Interviewer: An arginine on one of the target's helices meets the starting minibinder with both hydrogen bonds and a salt bridge. The target is a DUF2087 domain-containing protein from Actinomycetes.

Its sequence is: MTRNSDFKGVVRARMAETGETYTAALAAVEARDHAAYGAARAEQDRLVARLFTDGRLAQIPAKRKTRAAALLEVLSRFEPGRDYAEPEVNEVLVGVHEDFAYLRRELVNYRYLSRAEGVYRVVATAPERSRIEVQEIPAWEGHWLPGFVAGH

The 90-residue binder starts as: GEEEEKLEVKYRIYQEEGGIYARIKLKTEDYEEEIYIKPDKKISEELLEKIIELANLIDDNLDDDPPGYIIKESVIPKIIEKAKEIEKLL

Folding the sequences together gives this model.
Amino acid sequence: MTRNSDFKGVVRARMAETGETYTAALAAVEARDHAAYGAARAEQDRLVARLFTDGRLAQIPAKRKTRAAALLEVLSRFEPGRDYAEPEVNEVLVGVHEDFAYLRRELVNYRYLSRAEGVYRVVATAPERSRIEVQEIPAWEGHWLPGFVAGH
Amino acid sequence: GEEEEKLEVKYRIYQEEGGIYARIKLKTEDYEEEIYIKPDKKISEELLEKIIELANLIDDNLDDDPPGYIIKESVIPKIIEKAKEIEKLL
Repeated sequence: MTRNSDFKGVVRARMAETGETYTAALAAVEARDHAAYGAARAEQDRLVARLFTDGRLAQIPAKRKTRAAALLEVLSRFEPGRDYAEPEVNEVLVGVHEDFAYLRRELVNYRYLSRAEGVYRVVATAPERSRIEVQEIPAWEGHWLPGFVAGH
Repeated sequence: GEEEEKLEVKYRIYQEEGGIYARIKLKTEDYEEEIYIKPDKKISEELLEKIIELANLIDDNLDDDPPGYIIKESVIPKIIEKAKEIEKLL
């Protein structure tokens, strides 16, 4: 997540609870954020090992949170900051599953790829999720996706 | 237990500026049914709760059965009934 006034509030709350200096509390909060991203990466890696064989997805998962996790792995095969024409997107996706058009639509629908005037891109920032959307995604998406788009 | 049927199901429930929608396509060997729900941009709390209930009903009962999916036959009418309740609230 981006750093803002909420981040400073977390650091100050830690100072109040622990008696740490600002510098010590800041370092502890940053270490916690890195650990959360690492844990999210580990969860994603475990799912990928279960769902993919030789880089291919045998079945698009029925369970929506598992399906979103599979889409995040597919997203990781795209480069943030790079423009893709639709045939280039299809080239990446056909390597994953025969129903590549479905995957392409779902990547846009989940707001992992953006599309404008025939150009696809990895989204510049992780989308905010509504109450309905949180039912559709893994709980750890909020740590994984911001890290991915930021280049971690 | 209950008799299970292979079916093609495609659904997604999400919110964006264009509203929340669901597309539910149920296809078996003998018939095909499609239910499309696209509410306006403002959703009552009642409608939102029913959309969440429908999504949970599908997710709780739909399982992988490669190369497709499987669901108990008794659940199909429940999904259709809930979707029609949502349509009445649009």

How do they fit together?

Designer: That arginine is the target's Arg64, held by Asn56 and Asp59 on the binder's first helix. A binder loop follows the target loop from Gln59 to Lys63, while the binder's second strand lies against target helices bearing Tyr102, Tyr110, Ile132 and Glu136. All these structures and every effect on binding come from a model's predictions, not from measurements.

Interviewer: The first step is Glu4Leu/Tyr11Gln, on the binder's first and second strands. What happens?

Designer: Predicted affinity is higher, and both mutations are carried forward. Tyr11 only grazes the target's Arg64 and Arg67, whereas the slimmer Gln11 rests against Arg64 and makes a backbone hydrogen bond to Arg67. Nearby, binder Arg12 gains a salt bridge to target Glu136. Position 4 has no lasting target contact either way, so Gln11 is the likelier contributor, though the pair doesn't isolate it.

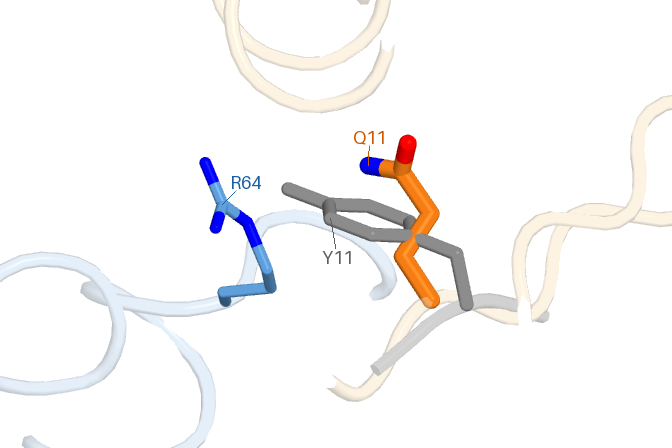
Tyr11Gln beside target Arg64, with the old side chain gray, the new one orange and target residues blue. In every panel, a dashed line is a polar contact in that particular model; some don't hold up in repeat predictions, and the text doesn't count them.

Interviewer: What about Asp59Pro/Tyr69Ala, in the first helix and the loop after it?

Designer: It is far less likely to bind, by the model, than the best design so far, and no reliable placement emerges. Proline removes the charge that pairs with target Arg64 and tends to disrupt helices. Alanine removes the ring lying against the target's Gln59 and Ala62. Either loss could be responsible.

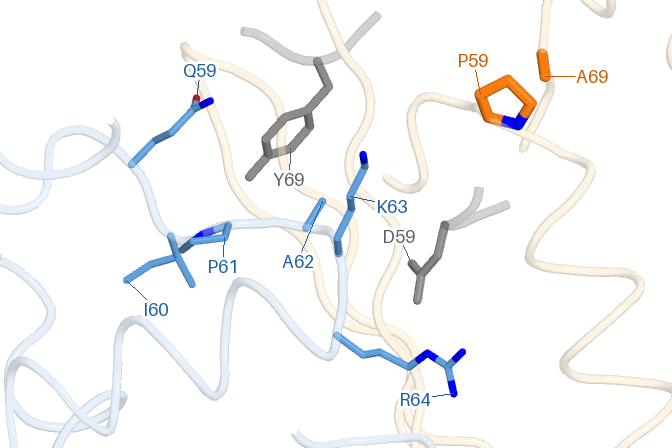
Asp59Pro/Tyr69Ala with the target stretch from Gln59 to Arg64.

Interviewer: And Tyr14Glu/Leu48Tyr, on the second strand and first helix?

Designer: That underperforms badly in silico, leaving the binder's position uncertain. Beforehand, Leu48 sits against target Ile132, a natural hydrophobic pairing, and Tyr14 just brushes the same residue. A larger ring at 48 may crowd that patch, or a charge at 14 may be unwelcome; the effects can't be separated.

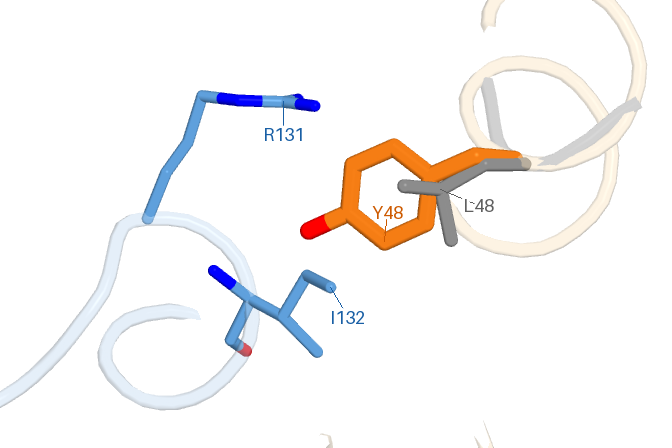
Leu48Tyr near the target's Arg131 and Ile132.

Interviewer: How does Ile52Tyr fare, a turn along the helix?

Designer: It is about level by the score, so Ile52 stays. Isoleucine touches target Gln135; tyrosine also reaches the target's Arg64 and Ile132 and hydrogen-bonds to Glu136. However, the binder's Arg12 and Ile13 lose their bonds to that glutamate. The gains and losses seem to cancel.

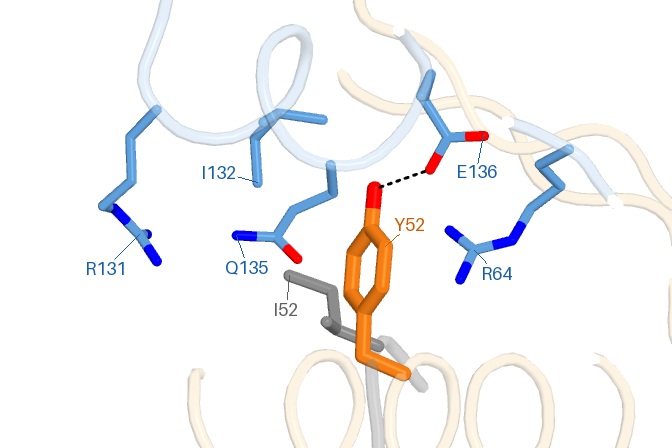
Ile52Tyr among target residues Arg64, Ile132, Gln135 and Glu136.

Interviewer: What does Arg12Asn do on the second strand?

Designer: It is predicted to stabilize the complex and joins the best design so far. Arginine forms salt bridges with the target's Glu106 and Glu136 and leans on Tyr110. Asparagine instead hydrogen-bonds to the target's Tyr102 and Glu106. Binder Lys10 now meets Tyr102 too, and binder Gln11 bonds to the backbone of target Ala62. The short amide may let the strand settle better, outweighing the lost charge pairs.

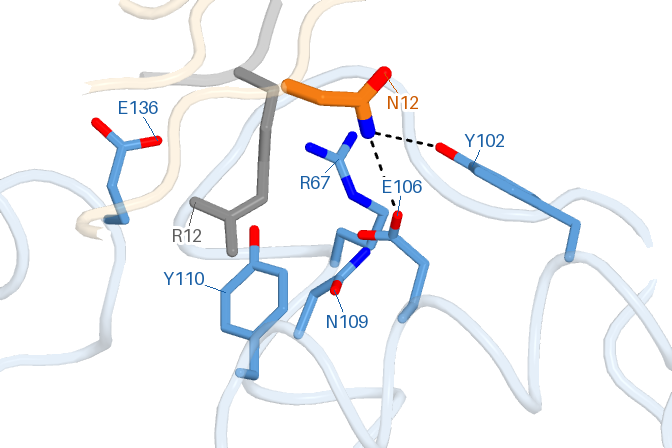
Arg12Asn with target residues including Tyr102, Glu106, Tyr110 and Glu136.

Interviewer: And next door, Ile13Lys?

Designer: Predicted affinity is much lower. Ile13 rests against target Glu136. Lysine makes a salt bridge there and a backbone hydrogen bond to target Asn109, but the binder shifts, and its Gln11 loses hold of the target's Ala62, Arg64 and Arg67. An attractive local pairing apparently costs the strand its wider fit.

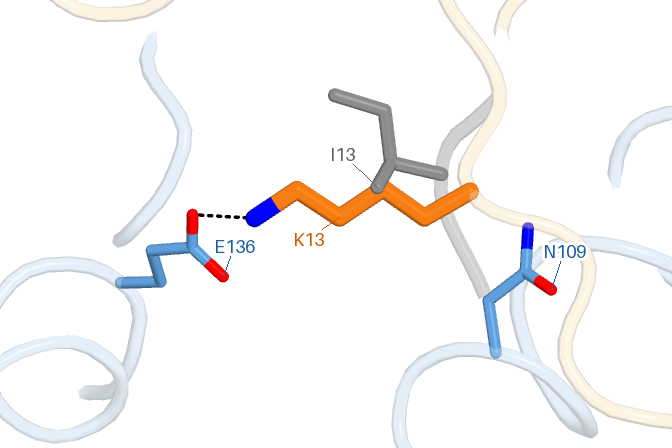
Ile13Lys with the target's Asn109 and Glu136.

Interviewer: Back on the first helix, what comes of Ala55Leu?

Designer: It is far inferior by the score. Both side chains touch target Arg64. Elsewhere some contacts are exchanged, with binder Leu62 no longer nestling against target Lys63, but they don't explain so large a drop. Possibly the space beside Arg64 suits only a small residue.

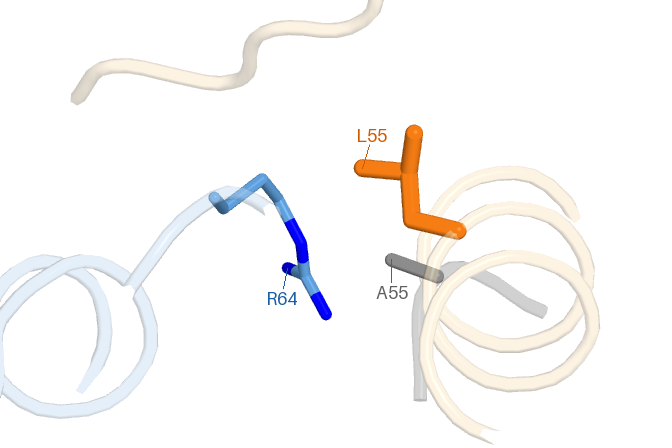
Ala55Leu next to target Arg64.

Interviewer: What does the model make of Ile13Tyr?

Designer: It predicts a strongly destabilized complex. Tyrosine gives up isoleucine's contact with target Glu136 and finds no steady partner. The binder moves, breaking hydrogen bonds from its Gln11 and Asn12. Since lysine also displaces it, I infer that a compact, branched side chain at 13 helps seat this strand.

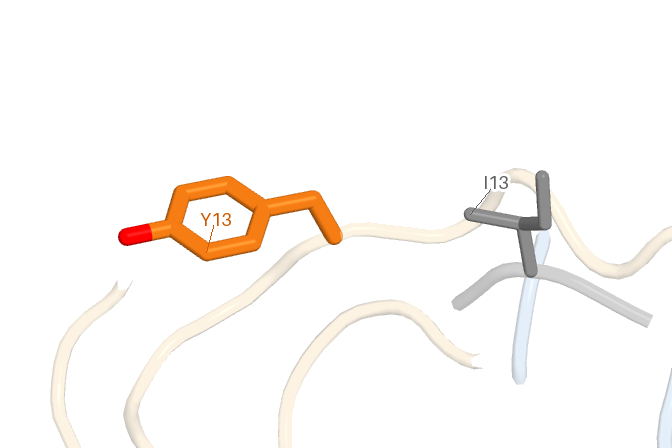
Ile13Tyr on the binder's second strand.

Interviewer: This step pairs strand and helix mutations, Val9Thr/Asn56Tyr. What is the result?

Designer: By the model, binding is much less likely, with no trustworthy arrangement of the chains. Val9 normally touches target Ala62, and Asn56 hydrogen-bonds to target Arg64. Threonine adds polarity at a nonpolar contact, while tyrosine replaces a small amide with a bulky ring. Either or both might do the damage.

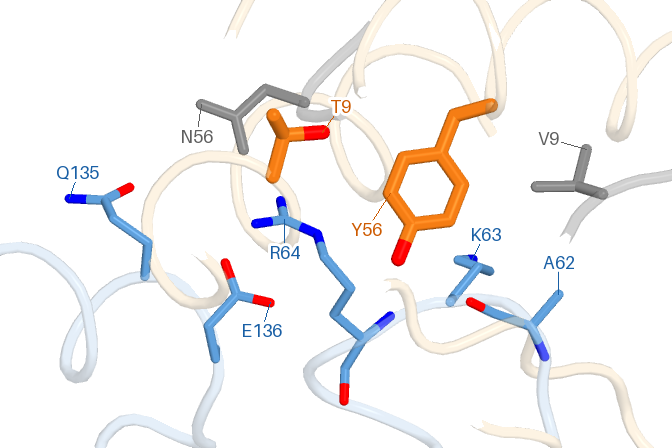
Val9Thr/Asn56Tyr with target residues including Ala62, Arg64 and Gln135.

Interviewer: What about Asp59Gly alone?

Designer: Predicted affinity falls sharply, and the model cannot place the binder with confidence. Aspartate lies against target Lys63 and engages target Arg64 through both a salt bridge and a hydrogen bond to its backbone. Glycine has no side chain for that work and can loosen a helix. This single change suggests that position 59 is an anchor.

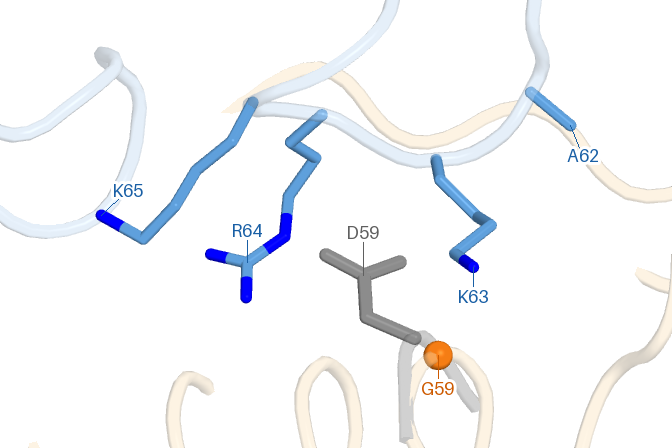
Asp59Gly beside the target's Ala62, Lys63, Arg64 and Lys65.

Interviewer: How does Tyr14Trp compare?

Designer: It underperforms in silico. In the best design so far, Tyr14 lies against the target's Glu106, Asn109 and Tyr110 and hydrogen-bonds to Glu106. Tryptophan keeps Asn109 and Tyr110 and reaches the target's Glu133 and Glu136, but that hydrogen bond disappears, as does the one from binder Asn12 to target Tyr102. Tyrosine's size and hydroxyl probably suit this polar patch better.

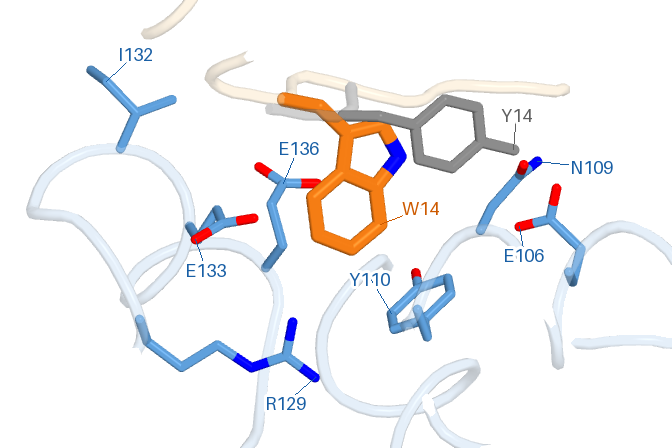
Tyr14Trp amid the target's Glu106, Asn109, Tyr110, Glu133 and Glu136.

Interviewer: And the loop mutations Lys38Ser/Asp63Glu?

Designer: The pair is superior by the score, and both are kept. Neither position has a steady target contact before or after. Elsewhere, binder Gln15 gains contact with target Ser130, and the binder's Gly68 and Tyr69 gain hydrogen bonds to the target's Gln59 and Ala62, respectively. Binder Asp64 loses its bonds to the target backbone. The loop may be settling differently, but the contacts give no direct explanation or way to divide the credit.

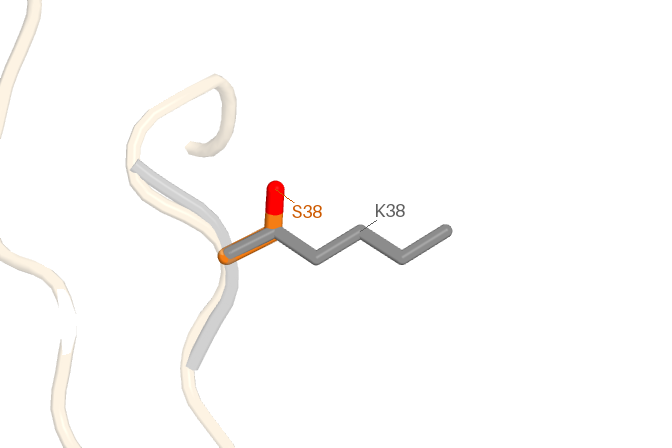
Lys38Ser in a binder loop.

Interviewer: What follows from Gln15His, on the second strand?

Designer: The variant is less likely to bind, by the model. Glutamine hydrogen-bonds to target Ser130 and touches Glu133. Histidine keeps Glu133 but trades Ser130 for the target's Ile132 and a hydrogen bond to Glu136. Meanwhile, binder Ile20 loses Ile132, and binder Glu45 loses its salt bridge to target Arg131. The ring may disturb neighbors that the flexible amide accommodates.

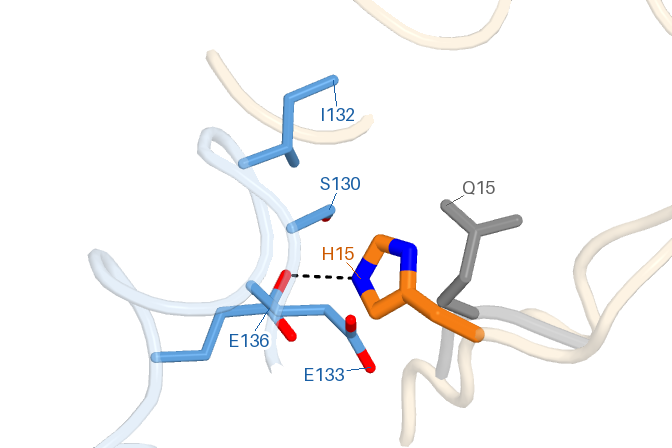
Gln15His with the target's Ser130, Ile132, Glu133 and Glu136.

Interviewer: What of Glu45Lys/Ala55Leu, both on the first helix?

Designer: Together they are predicted to destabilize the complex. Reversing the charge at 45 removes the salt bridge with target Arg131, and Leu55 touches target Arg64 as alanine does. Because Ala55Leu alone is unfavorable in an earlier design, the decline can't be pinned on the lysine.

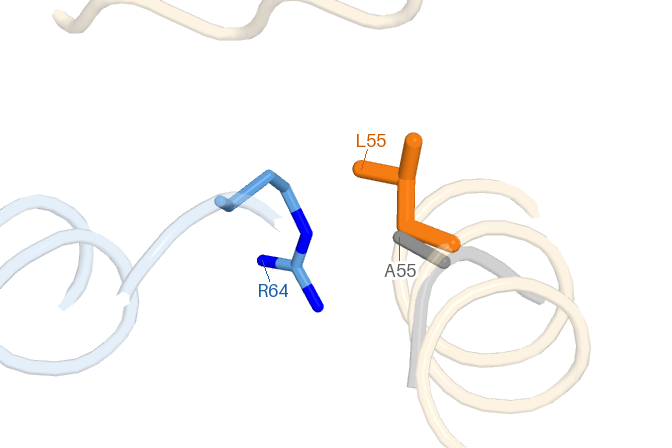
Ala55Leu alongside the target's Arg64.

Interviewer: How does Asp59Glu turn out?

Designer: Predicted affinity is essentially unchanged, and Asp59 is retained. Glutamate reproduces the contact with target Lys63, the salt bridge to target Arg64 and the hydrogen bond to its backbone. The carboxylate appears to matter more than the exact length of the side chain.

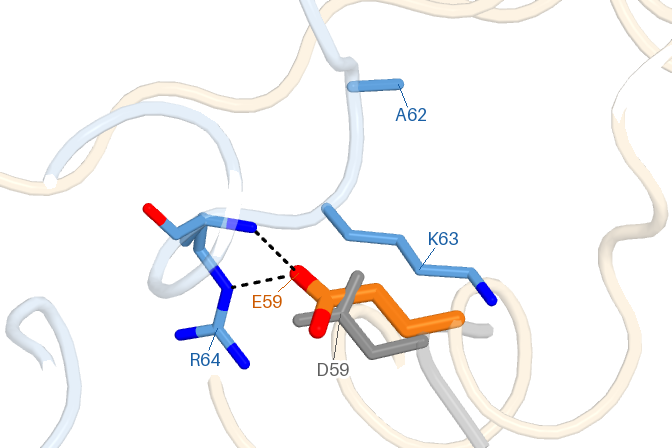
Asp59Glu near the target's Ala62, Lys63 and Arg64.

Interviewer: And Gln15His/Asp59Tyr?

Designer: It underperforms by a wide margin in silico and yields no dependable complex. Tyrosine cannot supply the charge that pairs with target Arg64, and histidine replaces the amide bonded to target Ser130. Histidine alone costs less, so the change at 59 probably deepens the loss, consistent with the glycine result.

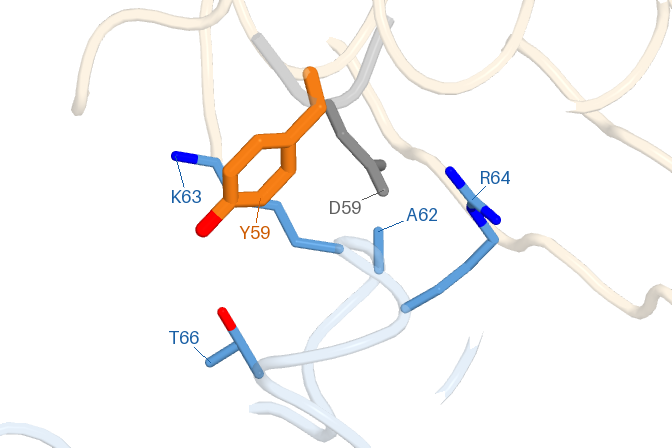
Asp59Tyr with the target's Ala62, Lys63, Arg64 and Thr66.

Interviewer: What happens with Leu62Phe/Asp64Thr, in the loop after the first helix?

Designer: That design is inferior by the score. Phenylalanine touches the target's Ala62 and Lys63 but lacks leucine's backbone hydrogen bond to Lys63. Binder position 64 merely skims the target in both versions. Farther off, binder Lys10 loses target Tyr102, and binder Gln11 loses its bond to Ala62. A reshaped loop may disturb the strand, though neither mutation is tested alone.

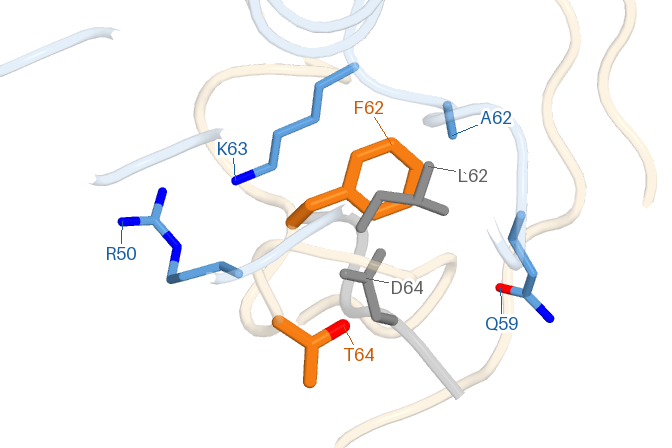
Leu62Phe/Asp64Thr with the target's Arg50, Gln59, Ala62 and Lys63.

Interviewer: Which design is best overall?

Designer: The one carrying Glu4Leu/Tyr11Gln/Arg12Asn/Lys38Ser/Asp63Glu. Its predicted affinity is far higher than the starting design's, and its interface is modelled with confidence.

Its sequence is: GEELEKLEVKQNIYQEEGGIYARIKLKTEDYEEEIYISPDKKISEELLEKIIELANLIDDNLEDDPPGYIIKESVIPKIIEKAKEIEKLL

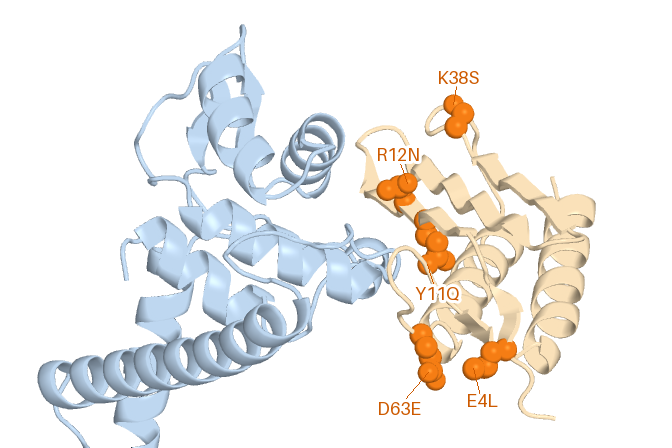
The whole final complex, with the target pale blue, the binder pale orange and side chains that differ from the start as orange spheres.

Interviewer: So what does this target want from a binder?

Designer: Around target Arg64, the predictions favor a carboxylate at binder position 59, either aspartate or glutamate, with a small residue at 55. Binder Asn56 adds a hydrogen bond there, though its value isn't isolated.

Along the binder's second strand, they favor Gln11 beside the target's Ala62 and Arg67, a short amide at 12 for the target's Tyr102 and Glu106, and compact isoleucine at 13. Tyrosine at 14 suits the patch around target Glu106, and glutamine at 15 reaches target Ser130.

The support for other positions comes from paired mutations: an acid at binder 45 facing target Arg131, leucine at 48 against target Ile132, and the binder's Leu62 and Tyr69 along the target loop.

The predictions argue against removing the acid at 59, adding bulk at 13, 14 or 55, and pursuing a new salt bridge at the expense of the strand's existing hydrogen bonds.